Client: The site I care about on small ribosomal subunit protein bS6, from Elusimicrobiaceae, mixes greasy side chains with charges of both signs. How does an antibody Fv cover the one while satisfying the other?

The target is: MRTYESVLIVKPQLSDGEVGEFVTKAKELITKNGGEVISEEKLGRRKFTHEVNHVRDGFYLYLKFKAEPKFVKVFEDALKLNEKVLRSMTMVAVEVKVKPAPVVAK

The starting design is: VH: QVQLVESGGGVVQPGRSLRLSCAASGFTFSDYYMHWVRQTTGKGLEWVAIISYDGDDKYYADSVKGRLTISRDNSKNTLYLQMNSLRVEDTALYYCARALSRNPFFKFVLGIWGQGTMVTVSS VL: DIQMTQSPSTLSASVGDRVTITCRASQSVVSFVAWYQQKPGKAPNLLIYKASNLQSGVPSRFSGSGSGTEFTLTISSLQPDDFATYYCQQHLTTPTFGQGTRVEIK

Predicted starting complex, target first:
């Protein structure tokens, strides 16, 4: 089990209810595969400039979750097939190192 | 040794053009998002543009859209900035920067910077 | 666009002091903030990314914290080598930088 972070960008035309349903289904995919959702944040509509001559908006979402490493591909593949998803990016969370107590050599 | 070396800066009149180059070495150039960032004399960092691995995705700051064009030649390990219709406010030190890692999650983190090339636009 | 506002603009401190620089985002950037150090005549160097992750080779006296809209860079014990200007930058969307904080060592 490792901690992952995902930034998702979905169609800006989705209603608040449709965004909520999308997030619920994404969370269910995580838990169905033995994962645990740690946090979620709906960041709202922001610029998503994808093409040279056109400014495009997207609805930004953030998920933090624990899952098996093999799940990351399952998650990204499912999102790739979802027509509502414009972009998805998932990364292992960088953990703060806890330094071990010093060992005094004699 | 990872290195970025900018060139092509100079003094030009308003309305003229310049092309900046950035020679990359010490890493697999085609694996990284690349950026241009500029700094005005005395202070102030302003991001200018980003380009994806194969050059298909390009994004620009609003201040430069339509006048500056980012491009790359992966066979030459070189990043370019074509600067057209230059204005006095484009006067700055221009840096080439590499994204932190190959992972696009960190494409907006500027991990490696060149030394910069100076562009002065004055009449 | 997400505006980043730093404070203070300039600070003076003695060697050994704890120094704190603050950065505020106009909208939530979750934890997607980087910090850079720039010495006169040199390019910026990355210190911290994702609010608290120390870049390789950066001394452990540097640390970062924060989430949402407020972030800090802390130097636990200021050294002569730390005379520089420090910039915050959000990296959730296309980069925007704070205006910088100049640290002067007495």
């Amino acid at each position: 089990m490792r901690t992952y972070e995902s930034v998702l960008i979905v169609k800006p035309q989705l209603s608040d209810g449709e965004v909520g349903e999308f997030v619920t289904k994404a969370k269910e995919l995580i838990t169905k595969n033995g994962g645990e959702v740690i946090s979620e944040e709906k960041l709202g509509r922001r610029k998503f400039t994808h093409e040279v001559n056109h400014v495009r908006d997207g609805f930004y979402l953030y998920l933090k979750f624990k899952a098996e490493p093999k799940f990351v591909k399952v998650f990204e593949d499912a999102l790739k097939l979802n027509e509502k998803v414009l972009r998805s990016m998932t990364m292992v969370a960088v953990e703060v190192k806890v330094k071990p107590a010093p060992v005094v050599a004699k | 040794q990872v290195q970025l070396v900018e060139s092509g800066g100079g003094v030009v009149q308003p309305g003229r053009s310049l092309r900046l180059s950035c020679a990359a070495s010490g890493f697999t150039f085609s694996d990284y998002y690349m950026h241009w960032v500029r700094q005005t004399t005395g202070k102030g960092l302003e991001w200018v543009a980003i380009i994806s691995y194969d050059g298909d995705d390009k994004y620009y700051a609003d201040s430069v859209k339509g006048r500056l064009t980012i491009s790359r030649d992966n066979s030459k390990n070189t990043l370019y900035l074509q600067m057209n219709s230059l204005r006095v406010e484009d006067t700055a030190l221009y840096y080439c920067a590499r994204a932190l890692s190959r992972n696009p999650f960190f494409k907006f983190v500027l991990g490696i910077w060149g030394q910069g090339t100076m562009v002065t636009v004055s009449s | 666009d997400i505006q980043m506002t730093q404070s203070p603009s300039t600070l003076s401190a003695s060697v050994g002091d704890r120094v704190t620089i603050t950065c505020r985002a106009s909208q939530s950037v979750v934890s997607f903030v980087a910090w850079y150090q720039q010495k006169p005549g040199k390019a910026p160097n990355l210190l911290i990314y994702k609010a608290s992750n120390l870049q390789s080779g950066v001394p452990s006296r540097f640390s970062g914290s924060g989430s949402g809209t407020e972030f800090t860079l802390t130097i636990s014990s200021l050294q002569p080598d730390d005379f520089a200007t420090y910039y915050c930058q959000q990296h959730l969307t296309t980069p925007t930088f704070g205006q910088g904080t100049r640290v002067e060592i007495k």

Consultant: A caution first: every structure and outcome here comes from computation, not from an assay. Numbering is sequential along each chain, and I mark binder residues heavy or light, so the rest are the target's.

The site lies mostly on strands, where V7, L43, Y60, Y62, M89 and M91 offer nonpolar surface among acidic E5 and E41 and basic R46, K47 and R87. Initially, heavy CDR-H3 covers the methionines, while light CDR-L1 and CDR-L3 cover the other nonpolar residues. Light K50 pairs with E5, and heavy D62 with K47.

Client: What is the verdict on light N53I?

Consultant: Predicted to be beneficial, so it becomes the running best. In CDR-L2, the asparagine only grazes target V94, and the isoleucine has no steady contact. The pose shifts, and heavy Y59 gains packing against E51. A nonpolar residue may suit the neighborhood of a valine, but the local contacts don't explain the gain.

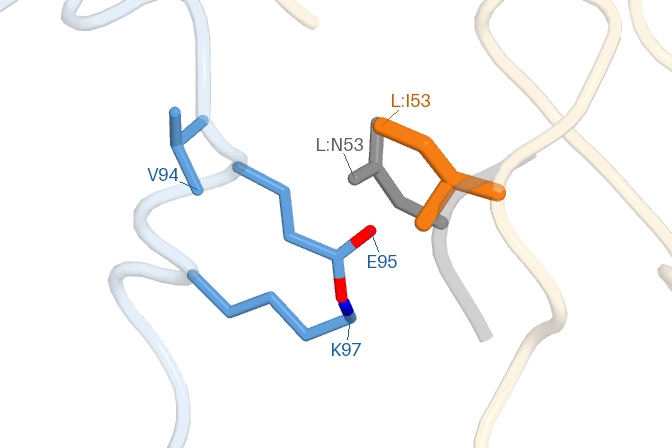
Light N53I near target V94, E95 and K97, with the old side chain gray, the new one orange and target residues blue. The close-ups each come from a single predicted structure, whose polar contacts are dashed; some don't hold up in repeat predictions, and the text doesn't count them.

Client: Where does light S31K stand relative to the running best?

Consultant: Behind it, in predicted binding. This CDR-L1 serine just brushes target E5. Lysine forms a salt bridge there but also approaches the positive K64, and the shifted pose loses heavy Y59's contact with E51. Repulsion plausibly outweighs the new pairing.

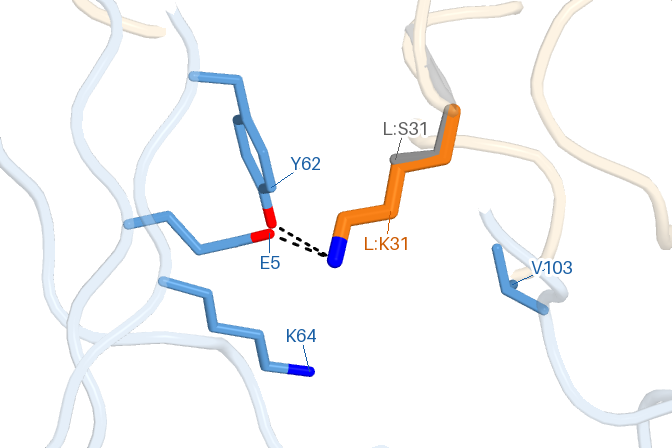
Light S31K with target E5, Y62 and K64, the old binder overlaid on the new pose.

Client: How would you classify light K50E?

Consultant: As strongly affinity-reducing in the prediction. The CDR-L2 lysine forms a salt bridge with target E5, whereas the glutamate variant has no reliable pose. The likely cause is that an attractive pair becomes acid facing acid.

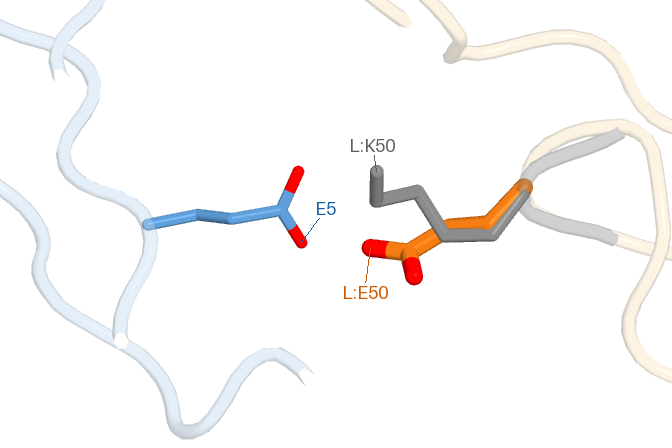
Light K50E beside target E5, the variant overlaid on the earlier pose.

Client: Say we engineer in light F32M. Gain, loss or no real change?

Consultant: A large predicted loss. The CDR-L1 phenylalanine rests against target V7 and Y62, while methionine hardly reaches Y62. As the pose shifts, heavy F105 picks up E5 and V7, light L92 picks up L43, and heavy Y59 leaves E51. The new contacts apparently cannot replace a broad, rigid ring.

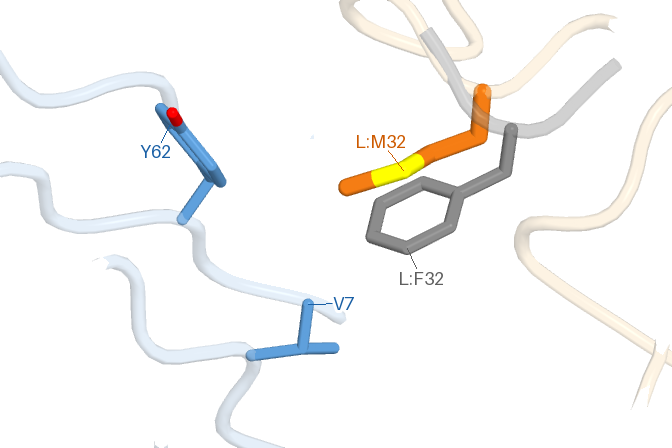
Light F32M with target V7 and Y62.

Client: And the verdict on heavy F105L?

Consultant: Predicted to be highly detrimental. This CDR-H3 ring lies across target M89, T90 and M91, and with leucine no trustworthy pose emerges. Leucine is also hydrophobic, so I infer that reach and shape matter here.

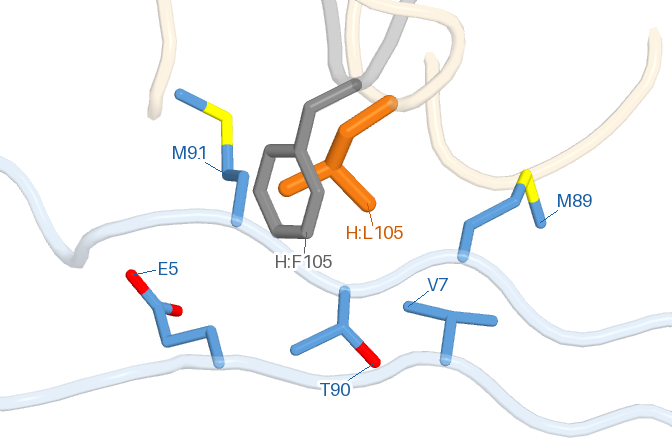
Heavy F105L with target V7, M89, T90 and M91.

Client: Where does light S56V place?

Consultant: About level with the running best in the prediction, so it isn't kept. Neither residue at this CDR-L2 position holds a contact with the target. The pose moves, with light L92 gaining L43 and heavy Y59 losing E51, but the added nonpolar surface seems to have nothing to cover.

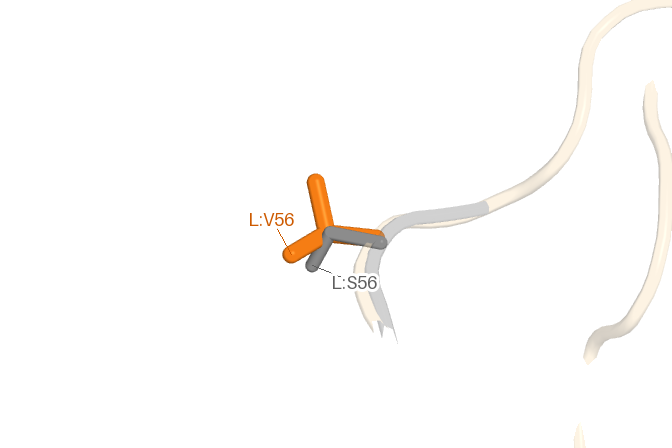
Light S56V, the old binder overlaid on the new pose, with no target residue near enough to draw.

Client: Which class does heavy R102K fall into?

Consultant: Predicted neutral, and we leave it out. The substitution preserves a positive charge in CDR-H3, and neither side chain steadily engages the target. Heavy Y59 again loses E51, which suggests that this contact matters little by itself.

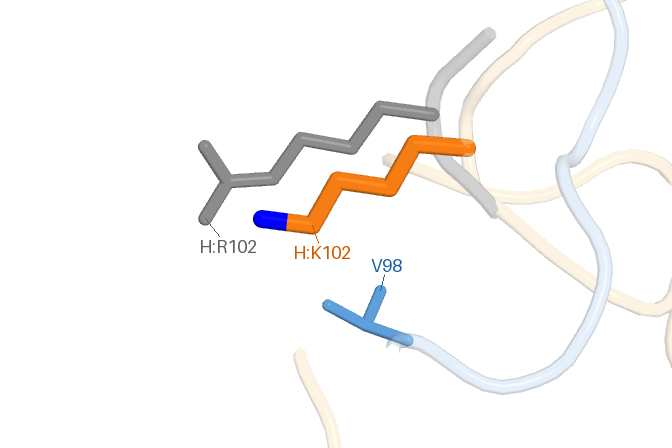
Heavy R102K near target V98.

Client: Suppose we put in heavy F105M. What happens to binding?

Consultant: A loss is predicted. Methionine keeps the ring's contacts with target M89 and M91 and trades T90 for V7. In the shifted pose, light L92 gains L43 and heavy Y59 loses H50. It fares less badly than leucine, perhaps because a longer, flexible chain can partly span the patch, but phenylalanine beats both.

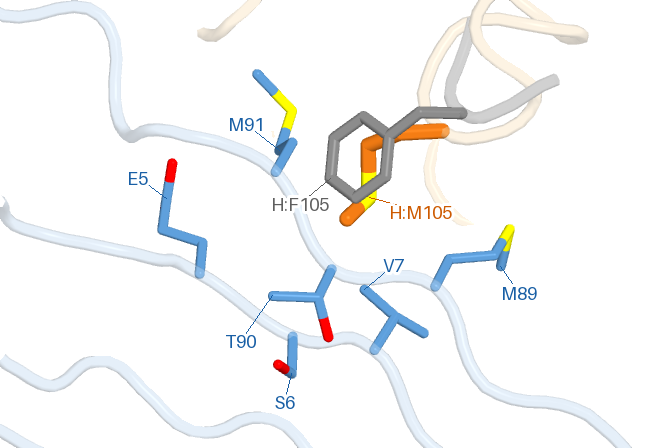
Heavy F105M with target V7, M89, T90 and M91.

Client: What is the verdict on light F32M+Y49W?

Consultant: Very detrimental, by prediction. Light F32 normally covers target V7 and Y62, and framework residue light Y49 has no stable contact. The variant yields no dependable pose. Light F32M is already very costly alone, so we can say only that tryptophan fails to rescue it.

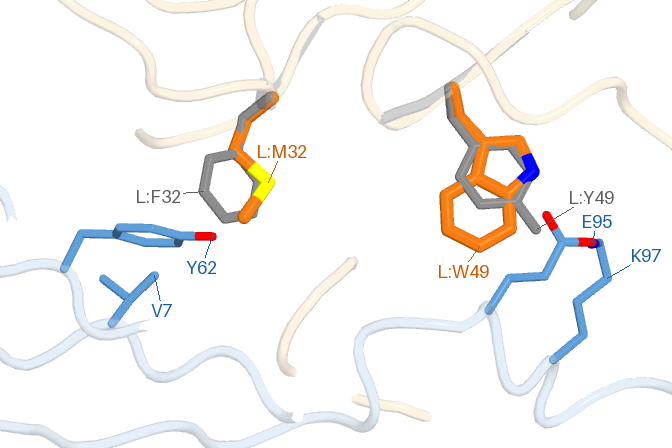
Light F32M+Y49W with target V7, Y62, E95 and K97, the variant overlaid on the earlier pose.

Client: How does light I53N+T94D compare with the running best?

Consultant: It is predicted to fall behind. The restored asparagine sits against target V94, where isoleucine has no steady contact. In CDR-L3, threonine skims H50 and aspartate skims T49 instead. The pose shifts and heavy Y59 loses E51. Undoing the first round's substitution could account for the drop, so the aspartate's share is unclear.

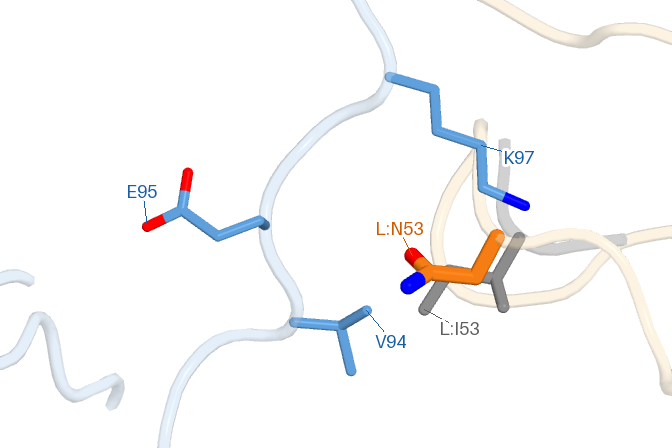
Light I53N, from the light I53N+T94D variant, with target V94, E95 and K97.

Client: How do you classify heavy P104S + light I53N?

Consultant: As affinity-reducing in the model. Proline and serine alike make only glancing contact from CDR-H3 to target M89, and light N53 again meets V94. Heavy K65 comes near the like-charged K47, and heavy Y59 loses E51. The reversion is shared with the previous round, so I can't pin the loss on serine.

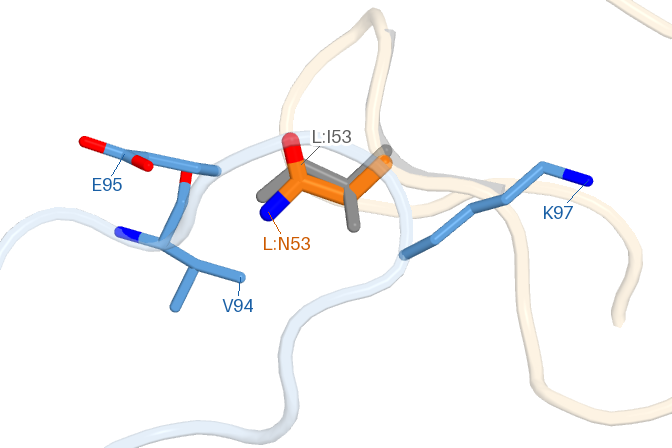
Light I53N, from the variant also carrying heavy P104S, with target V94, E95 and K97.

Client: Say we introduce heavy N103H. Does binding change?

Consultant: It is predicted to gain, and this becomes the running best, with light N53I retained. Both side chains lean on target M91 from CDR-H3. The pose adjusts, with heavy F105 gaining E5 and heavy Y59 losing E51. Histidine's flat ring may cover methionine better than a small amide does, though the contacts alone don't establish that.

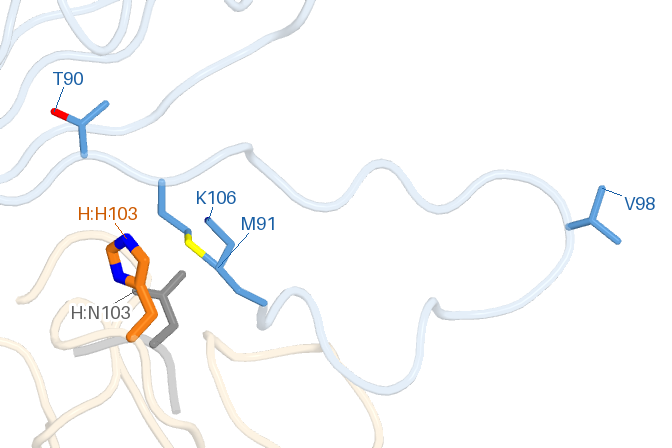
Heavy N103H with target T90 and M91.

Client: Your verdict on light Q55S?

Consultant: Neutral in the prediction, so glutamine stays. Neither residue makes a lasting target contact from this part of CDR-L2, and shortening the polar side chain appears to cost nothing.

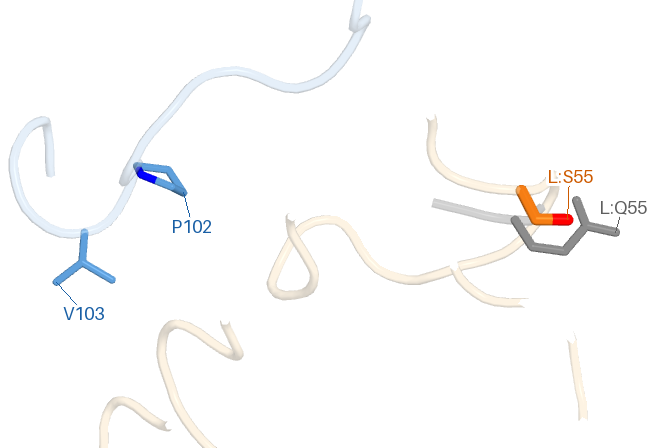
Light Q55S near target P102 and V103.

Client: Where does light V30W come out?

Consultant: Far behind the running best in predicted binding. The CDR-L1 valine nestles against target L43 and Y62, and the tryptophan variant has no convincing pose. The space probably suits a compact side chain and cannot take an indole.

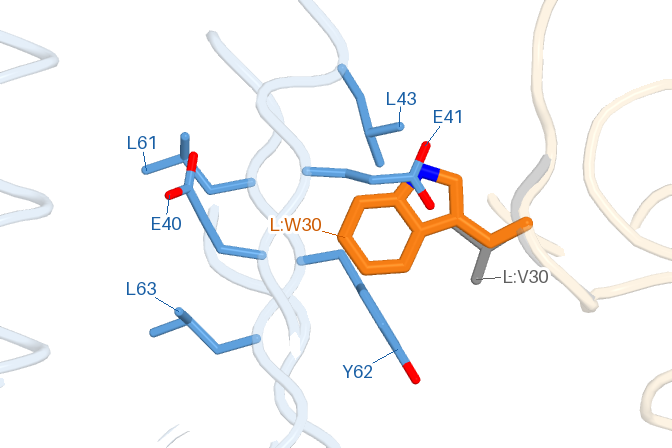
Light V30W with target E41, L43 and Y62, the variant overlaid on the earlier pose.

Client: How should I classify light Q27Y?

Consultant: As sharply affinity-reducing, computationally. The CDR-L1 glutamine hydrogen-bonds to target R46, whereas tyrosine only packs against it. The pose shifts, and heavy D62 loses its salt bridge with K47. Nonpolar contact seems a poor exchange for those polar interactions.

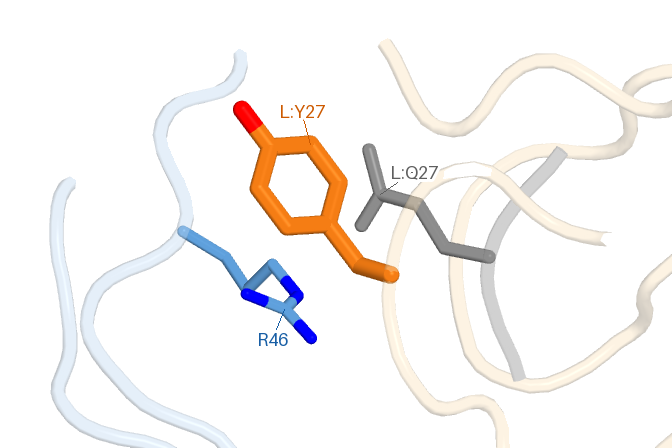
Light Q27Y with target R46.

Client: Say we engineer in heavy D57E + light V29I. Gain, loss or no real change?

Consultant: A predicted gain, and the pair joins the running best. In CDR-H2, aspartate barely reaches target H50 and R87, while the longer glutamate forms a salt bridge with R87. In CDR-L1, valine has no steady contact and isoleucine grazes R46. The bridge is a tempting explanation, but neither substitution appears alone, so they share the credit.

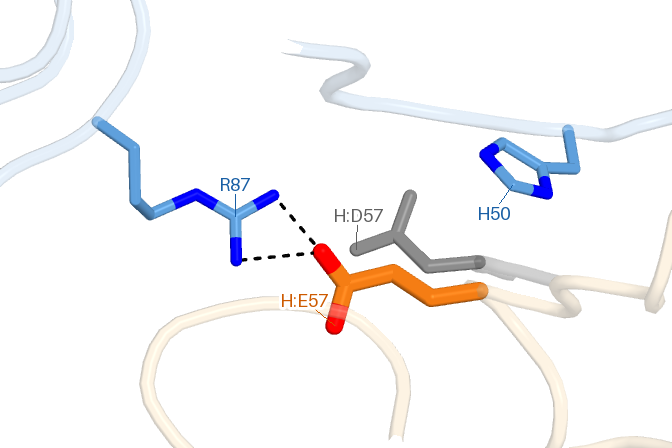
Heavy D57E with target H50 and R87.

Client: Which design is best overall?

Consultant: The one carrying heavy D57E+N103H and light V29I+N53I. It is predicted to bind far better than the start, and its modelled interface is confident. Here light I53 does pack against target V94.

Its sequence is: VH: QVQLVESGGGVVQPGRSLRLSCAASGFTFSDYYMHWVRQTTGKGLEWVAIISYDGDEKYYADSVKGRLTISRDNSKNTLYLQMNSLRVEDTALYYCARALSRHPFFKFVLGIWGQGTMVTVSS VL: DIQMTQSPSTLSASVGDRVTITCRASQSIVSFVAWYQQKPGKAPNLLIYKASILQSGVPSRFSGSGSGTEFTLTISSLQPDDFATYYCQQHLTTPTFGQGTRVEIK

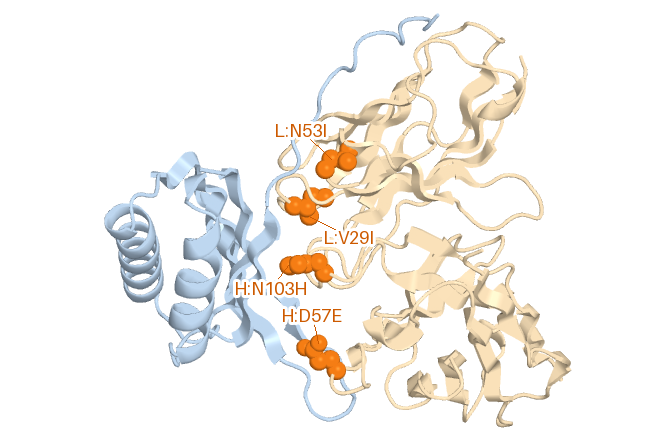
The whole final complex, with the target pale blue, the binder pale orange and side chains that differ from the start as orange spheres.

Client: So what does this target want from a binder?

Consultant: The predictions favor aromatic rings over the nonpolar strands: heavy F105 across V7, M89 and M91, and light F32 on V7 and Y62. Heavy H103 and F106 add cover on M91. Compact light V30 suits L43 and Y62, while light L92 and T93 cover Y60.

Around that core, they favor well-placed polar partners: positive light K50 for E5, acidic heavy D62 for K47, and hydrogen bonds from light Q27 to R46 and light S28 to E41. Heavy E57 reaches R87, though its benefit is seen only together with light I29. Isoleucine is preferred to asparagine at light 53.

They argue against replacing heavy F105 or light F32 with nonaromatic chains, putting tryptophan at light 30 or tyrosine at light 27, facing E5 with an acid, or adding lysine beside K64. Substitutions at heavy 102, light 55 and light 56, which lack steady contacts, make little predicted difference.